Designing a minibinder against a Mycolicibacterium transmembrane kinase

The surface covered by the binder, on a transmembrane serine/threonine-protein kinase from Mycolicibacterium, consisted mostly of strands and loops, with both nonpolar and charged side chains. The binder was an 85-residue miniprotein. All structures and binding outcomes here were computed, and none was measured.

Target sequence: MTKLTRRILGGCAAAVVVLTGAACTHSVEGSAVYAPEVPRDDLPLVKIAELRDLIPTADEARTVVEAPNLIYLLAYTKPDSLPPDMLSEPECASAVIPNDASAYRGSGYAAVYGRLADDLRSHRISTGVAAFAGAQEAHEWVTQQVDRWRDCTDRTLTISLNGQELQWKTSGPTRAEGVHVLLRRQEGTDYACSRGVAARSNVAADVLVCGRNPEAVNPQAGKLANLMLSKIGD

Starting binder sequence: MKLKKILVEILLEALEDNPELDPEKVKKALKDYFDDEDLTENEIADAFYKELKKLYPKITLKKFKKIIKDIMRKIKIDFNVVKPD

In silico complex, binder last:
């Protein structure tokens, strides 16, 4: 009975489903060492109703992105998608928008909450958070986004909108303030956006920072993500 | 203030896909709700539902929900992918 739960179950004659295919004829040690990715959670879990408490105040956001006239426009509570055929490489939607529905599909997320802010000049941000069942799921979600972004970097992504084609050149992902960030710059302009993701406890931060200073947006996305996650346990 | 004006313009533009709706009647009815700069997505949706239902009492719940979803989606898409002027 206890031998069915042992880690050393290899390709043996047991009636249990074979875990290893072509390698089952090797030694009884057919299983790899399973070092789990360690989602440690010595912080409280964030409840769905508490997600909104993680969003920066208007003054906090203004300070981080250096935009004294920034105001929140609206909040969102559900993932969303770009329309079909709008993005030249649909698999890269998470590199372009926060709160992307394809990024959350199958992730086991419980809820999202975020807000859009604008200063009517050059600054736009999205401050989003997602709740998962536990820290492992939030961490795995962040890892999946970064892995997707690696397939979407160092290229031009085209957005087709209203008869126009908008060209975005991606670079990264890199780390800013310990946060995973991906830069996209609009071709022929000084306008750039940074996508940022990080996890803490059962929460993933999912941010966008746009402005006319391409060198500033990655650090600002990192600071926003960390600011939100630092509120956990308050 | 200025951001409320932009939101109204985006909402009116999205109504172009609903020719049975008169954009100027909708604009006039929504003016007081969009003077509040701190409205959430849900509060905007609730305000729009209240006014749209008054103006067009025969609009079905299904069509109304589609209109709201399309408007909110267009606002969020524009925000995420269009450089501001």
């Amino acid at each position: 009975m206890t031998k069915l739960t042992r880690r050393i179950l290899g390709g043996c004659a047991a009636a249990v489903v074979v875990l290893t295919g072509a390698a089952c004829t090797h030694s009884v040690e057919g299983s790899a060492v399973y070092a789990p990715e360690v989602p440690r959670d010595d912080l409280p879990l964030v409840k769905i109703a508490e997600l909104r408490d993680l969003i920066p105040t208007a003054d906090e956001a203004r300070t981080v992105v250096e935009a004294p006239n920034l105001i929140y426009l609206l909040a969102y509570t559900k993932p969303d998608s770009l329309p079909p055929d709008m993005l030249s490489e649909p698999e890269c939607a998470s590199a372009v928008i926060p709160n992307d529905a394809s990024a959350y599909r199958g992730s086991g997320y419980a809820a999202v909450y975020g807000r859009l802010a604008d200063d009517l000049r050059s600054h736009r941000i999205s401050t989003g958070v997602a709740a998962f069942a536990g820290a492992q799921e939030a961490h795995e979600w962040v890892t999946q986004q970064v892995d997707r972004w690696r397939d979407c970097t160092d290229r031009t992504l085209t957005i087709s909108l209203n008869g126009q084609e908008l060209q975005w050149k991606t670079s990264g992902p890199t780390r800013a303030e310990g946060v995973h960030v991906l830069l996209r710059r609009q071709e022929g302009t000084d306008y750039a956006c940074s996508r940022g993701v990080a996890a803490r406890s059962n929460v993933a931060a999912d941010v966008l920072v746009c402005g006319r200073n391409p060198e500033a947006v990655n650090p600002q996305a990192g600071k926003l993500a960390n600011l939100m996650l630092s509120k956990i346990g308050d | 203030m200025k951001l409320k004006k932009i939101l109204v313009e985006i909402l009116l533009e999205a109504l172009e896909d609903n020719p049975e709706l008169d954009p100027e009647k909708v604009k006039k009815a929504l003016k007081d709700y969009f003077d509040d700069e701190d409205l959430t997505e849900n509060e905007i949706a609730d305000a729009f539902y209240k006014e749209l239902k008054k103006l067009y009492p025969k609009i079905t719940l299904k069509k109304f929900k589609k209109i709201i979803k399309d408007i909110m989606r267009k606002i969020k898409i524009d925000f995420n992918v269009v450089k501001p002027d």

The starting design had no reliably predicted placement on the target. Each trial mutated the incumbent, the best design up to that point, and was compared with it.

Trial 1 put phenylalanine in place of Val81, in the binder's fourth helix, and predicted binding was improved. The complex now had a well-defined pose, with the ring against the target's Leu82, Val96, Ile97, Ile159, Trp168 and Arg184. A large aromatic side chain probably filled this mostly hydrophobic pocket as the small valine could not. This variant became the incumbent.

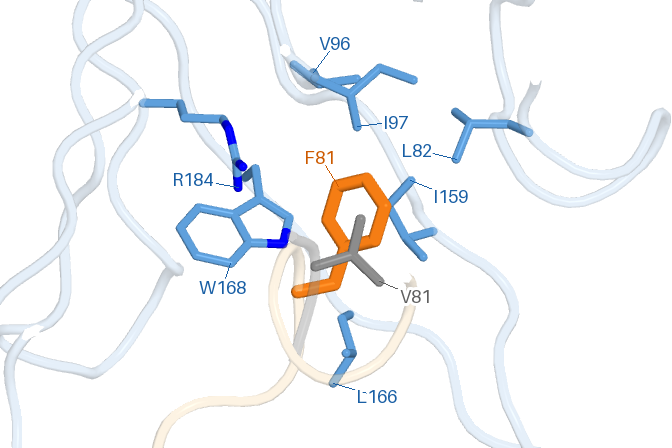
Phenylalanine (orange, new) in place of Val81 (gray, old), with target residues in blue, including Leu82, Ile97 and Trp168. Throughout, dashed lines are the polar contacts of just the one model drawn; the text counts only contacts that most of the models share.

Trial 2, arginine in place of Lys76 in the same helix, left predicted binding about unchanged. Arginine preserved the salt bridge to the target's Asp80 and added packing against its Leu116, while the pose shifted, trading contacts elsewhere. Either positive side chain apparently served, and the incumbent stayed.

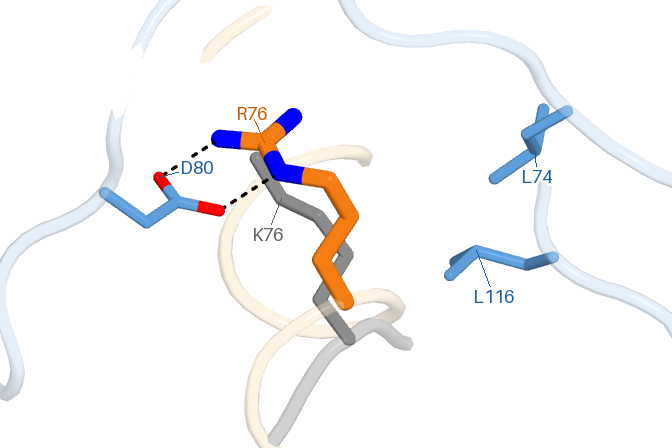
Arginine in place of Lys76, with the target's Leu74, Asp80 and Leu116.

Trial 3 combined phenylalanine in place of Met1, methionine in place of Leu39 and methionine in place of Phe81. It ranked far worse, with no dependable pose, and was discarded. Of the two loop residues, Met1 had made no lasting contact, whereas Leu39 had hydrogen-bonded backbone to backbone with the target's Ala75. Removing the ring at 81 was a plausible cause, but the mutations were not tested separately.

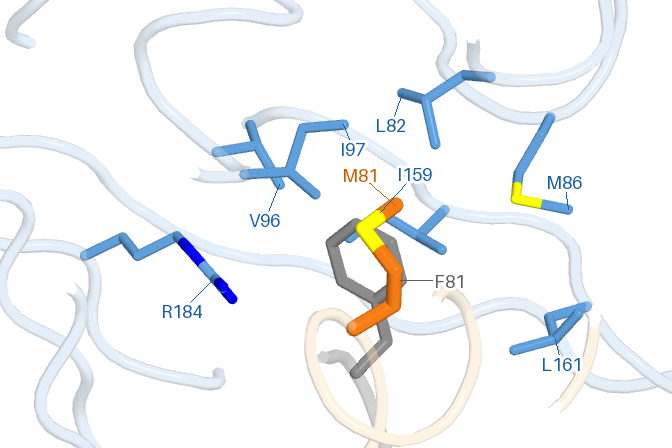
Methionine in place of Phe81, with the target's Leu82, Val96, Ile97 and Ile159.

In trial 4, tryptophan in place of Pro84, in the binder's terminal loop, had a negative predicted effect. Proline had rested against the target's Arg121, Ser122, Arg124 and Tyr191, with a backbone hydrogen bond to Arg212. Tryptophan kept that bond and reached the target's Asp118 and Leu120, hydrogen-bonding to the former, but left Ser122 and Tyr191. The new contacts seemingly did not make up for proline's compact fit, so proline stayed.

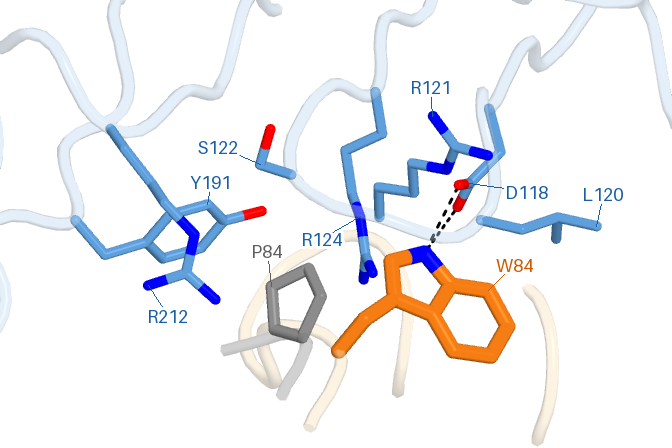
Tryptophan in place of Pro84, with the target's Asp118, Arg121, Arg124 and Tyr191.

With leucine in place of the neighboring Lys83, trial 5 ranked worse and was set aside. Lysine had lain against the target's Thr189 and Tyr191, close to the like charge of Arg212. Leucine removed that charge and touched Tyr191 and Arg212. Relief of repulsion might have been expected to help, and the contacts did not explain the decline.

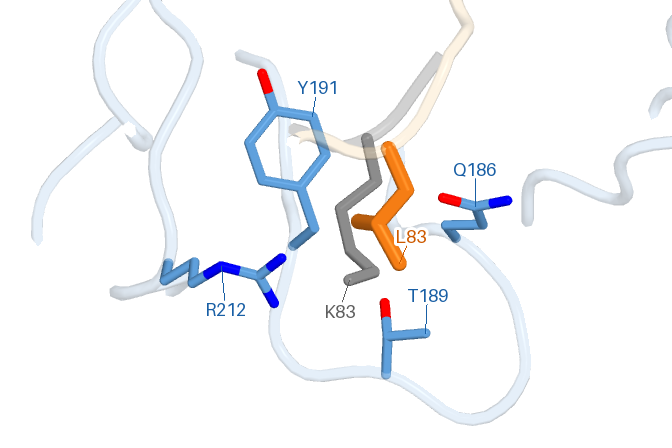
Leucine in place of Lys83, with the target's Thr189, Tyr191 and Arg212.

Trial 6 put alanine in place of Pro84, and predicted binding was reduced. The model could no longer settle on a pose, so proline was kept. Since both a larger and a smaller residue had fared worse, proline's shape, or the restraint its ring imposes on the backbone, probably mattered here.

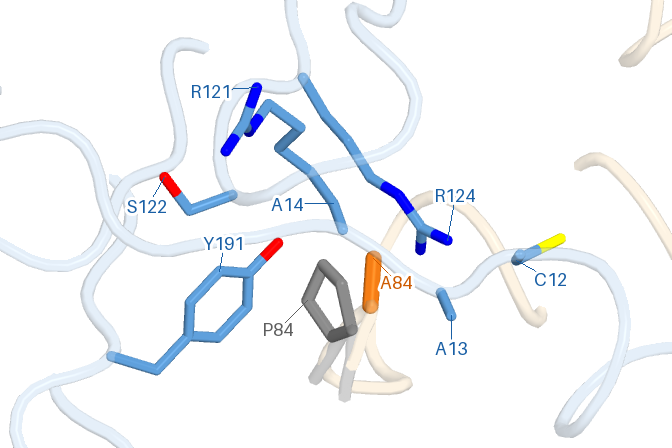
Alanine in place of Pro84, with target residues including Arg121, Ser122, Arg124 and Tyr191.

Proline in place of Phe81, in trial 7, ranked far worse and was rejected. This mutation alone left the binder without a reliable placement. Proline could have distorted the helix, but it also shared with valine and methionine the lack of an aromatic ring for the target's hydrophobic pocket.

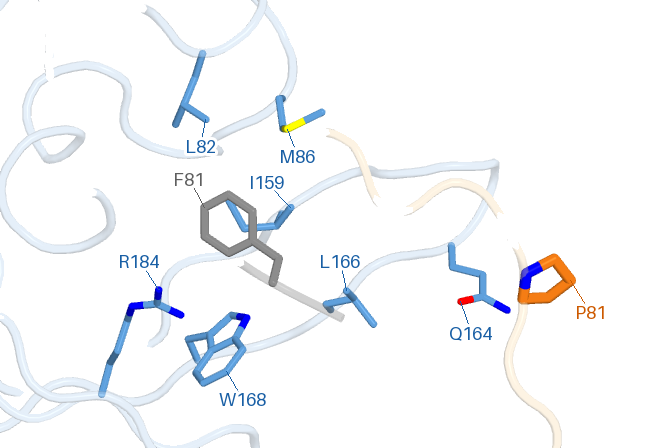
Proline in place of Phe81, overlaid on the earlier design's pose, with the target's Leu82, Ile159 and Trp168.

Trial 8 paired glycine in place of Asp36, in a loop, with valine in place of Ile75, in the fourth helix. The predicted effect was positive, and both were carried forward. Neither position touched the target consistently before or after, and the binder's Glu37 lost a backbone hydrogen bond to the target's Arg115. The contacts offered no explanation, and neither mutation could be credited alone.

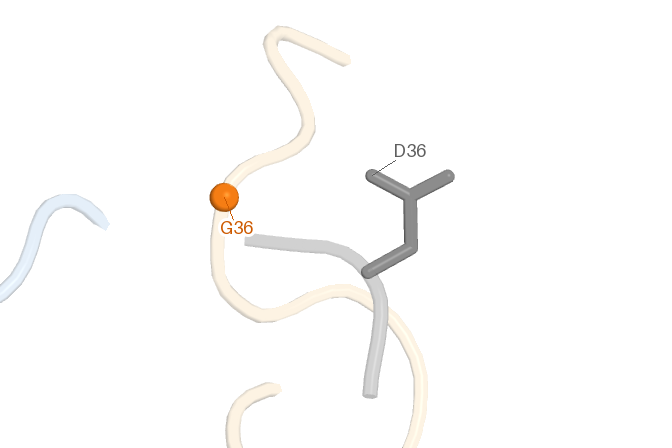
Glycine in place of Asp36, with the old binder overlaid on the new pose and no target residue close enough to draw.

Predicted binding was essentially unchanged in trial 9, with phenylalanine in place of Met72 in the fourth helix. Neither side chain held a stable contact with the target, so the ring presumably had little to offer here. Methionine remained.

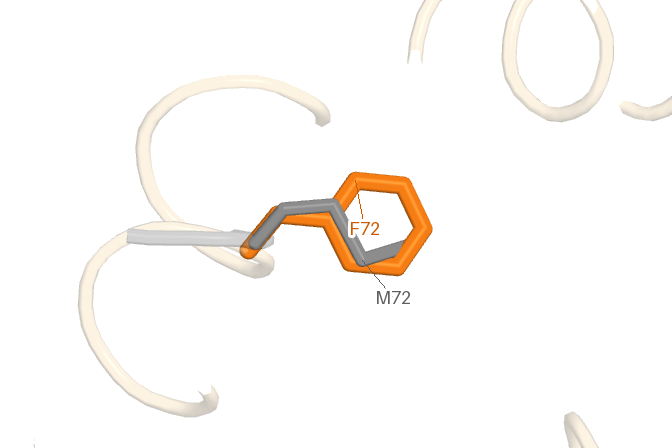
Phenylalanine in place of Met72, with no target residue close enough to draw.

Trial 10 introduced alanine in place of Asp38, lysine in place of Arg73 and tyrosine in place of Asn80. It ranked better and became the incumbent. In the loop, Asp38 had formed a salt bridge with the target's Arg115 and a hydrogen bond with its Tyr113; alanine gave these up and nestled against Tyr72, Leu74 and Arg115. In the fourth helix, Arg73 had only grazed the target's Ser81 and Pro83, whereas lysine formed a salt bridge with Asp80 and a hydrogen bond to the backbone of Ser81.

Further along that helix, tyrosine retained asparagine's contact with the target's Ile97 and backbone hydrogen bond to Arg184, and extended to Pro98 and Leu208. The binder's Met72 and Lys76 also came to rest on the target's Leu74, and its Phe79 on Ala117. Broader nonpolar packing and the new charge pair may both have helped, but no single mutation was isolated.

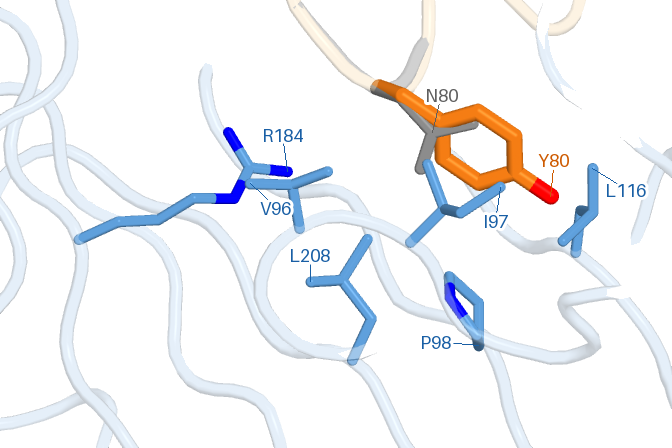
Tyrosine in place of Asn80, with the target's Ile97, Pro98, Arg184 and Leu208.

In trial 11, tyrosine in place of Lys27, in the second helix, greatly reduced predicted binding. Lysine had lain along the target's Leu73, Asp118 and Leu120, forming a salt bridge with Asp118 despite the nearby positive Arg124. Tyrosine made no lasting contact, and other interactions disappeared, including the salt bridge from the binder's Asp78 to the target's Arg124. Lysine was retained, its nonpolar stem and charged tip probably suiting this mixed patch.

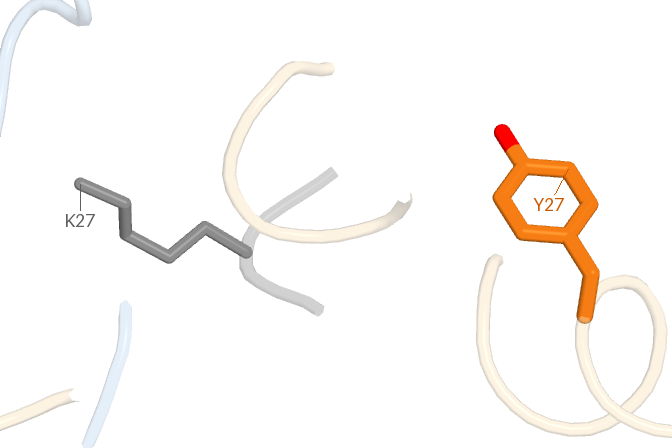
Tyrosine in place of Lys27, with the old binder overlaid on the new pose and no target residue close enough to draw.

Arginine in place of Glu43, in the third helix, had a strongly negative predicted effect in trial 12 and was dropped. Neither residue contacted the target consistently, though the binder's Ala38 lost the target's Tyr72, and its Lys76 lost Leu74. The charge reversal may have acted indirectly, but these contacts hardly accounted for so large a decline.

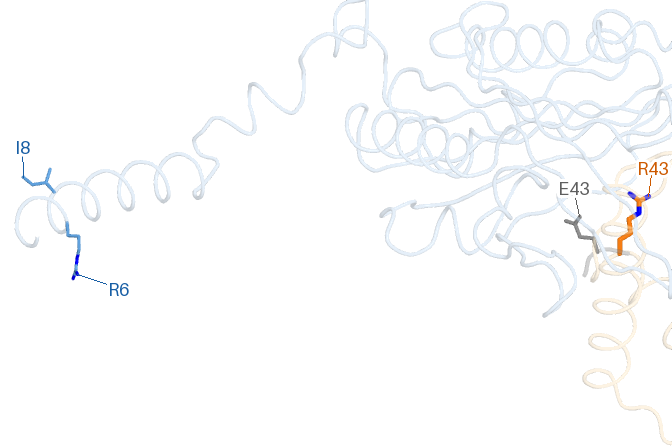
Arginine in place of Glu43, with the target's Arg6 and Ile8.

Trial 13 placed methionine in place of Leu52, also in the third helix, and predicted binding was improved. The position had no persistent target contact either way, so any explanation, such as altered packing within the binder, was conjecture. This variant became the incumbent.

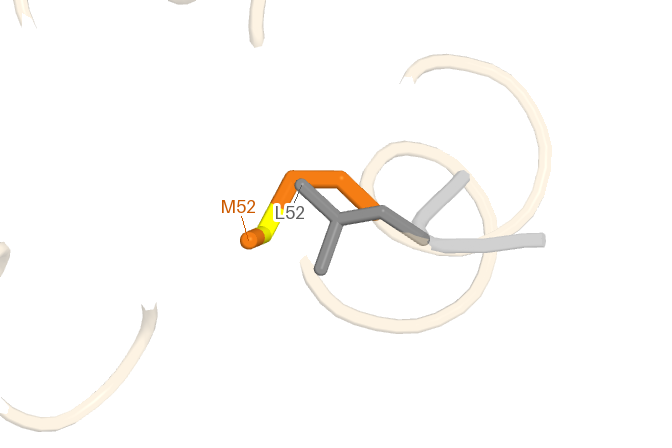
Methionine in place of Leu52, with no target residue close enough to draw.

With leucine in place of Ile77, in the fourth helix, trial 14 ranked about the same. Both isomers sat against the target's Pro83, Met86 and Leu161, suggesting that this nonpolar patch tolerated either shape. The binder's Glu24 lost its salt bridge to the target's Arg124 without evident cost. Isoleucine stayed.

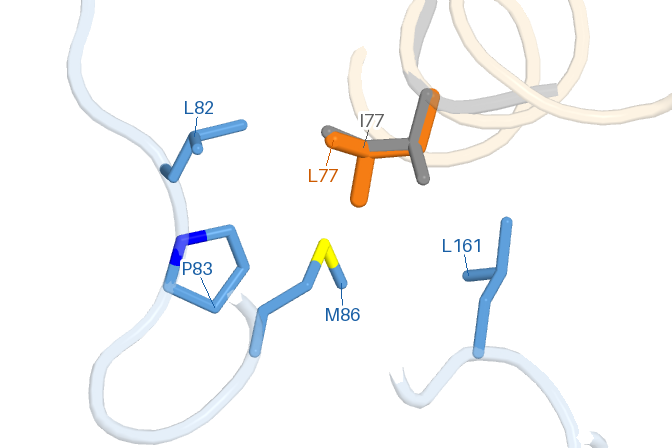
Leucine in place of Ile77, with the target's Pro83, Met86 and Leu161.

Trial 15, valine in place of Lys83, had a roughly neutral predicted effect and was not adopted. Valine kept the contact with the target's Tyr191 and exchanged Thr189 for Gln186. As with leucine, removing the charge near the target's Arg212 brought no gain, suggesting that this repulsion cost little.

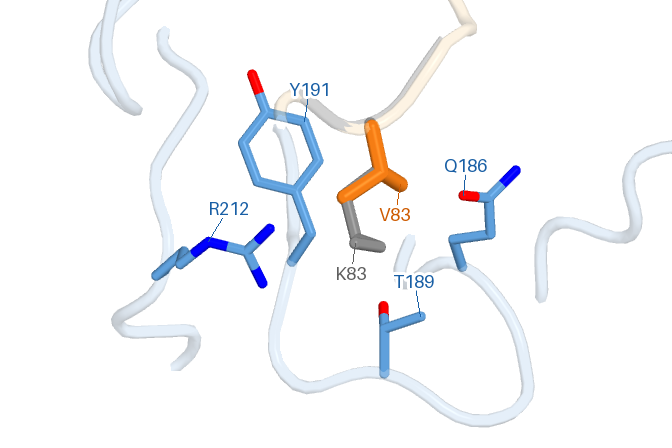
Valine in place of Lys83, with the target's Gln186, Thr189, Tyr191 and Arg212.

The best design overall came from trial 13 and carried Gly36, Ala38, Met52, Lys73, Val75, Tyr80 and Phe81. It ranked far better than the start, and its interface was predicted with confidence.

Final binder sequence: MKLKKILVEILLEALEDNPELDPEKVKKALKDYFDGEALTENEIADAFYKEMKKLYPKITLKKFKKIIKDIMKKVKIDFYFVKPD

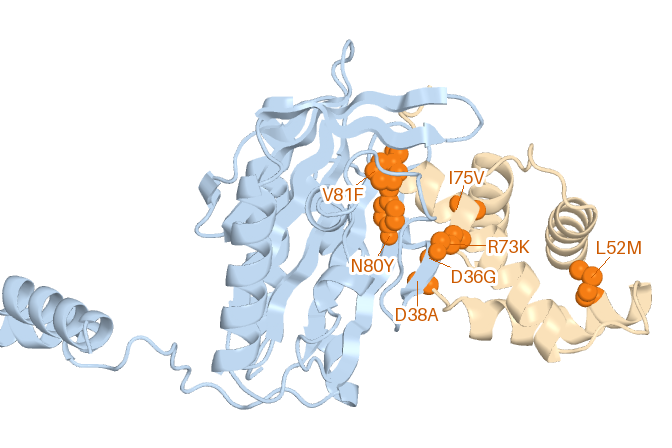
The final complex, with the target in pale blue, the binder in pale orange and side chains that differ from the start as orange spheres.

Against this target, the predictions favored an interface carried by the binder's fourth helix and terminal loop. The clearest preference was for phenylalanine at 81, in the pocket around the target's Ile97 and Trp168. Beside it, the binder's Phe79 and Tyr80 supplied further aromatic packing, and position 77 accepted isoleucine or leucine. Proline was preferred at 84, against the target's Arg121 and Tyr191, and backbone hydrogen bonds tied this stretch to the target's Arg124, Arg184 and Arg212.

The predictions also favored positive side chains facing the target's acids: lysine at 27 for Asp118, and lysine or arginine at 76 for Asp80. Lys73 and the small Ala38 belonged to the best design too, though their support came only from a combined trial. In the binder, the changes to avoid were loss of the ring at 81, tryptophan or alanine at 84, leucine at 83, tyrosine at 27 and arginine at 43.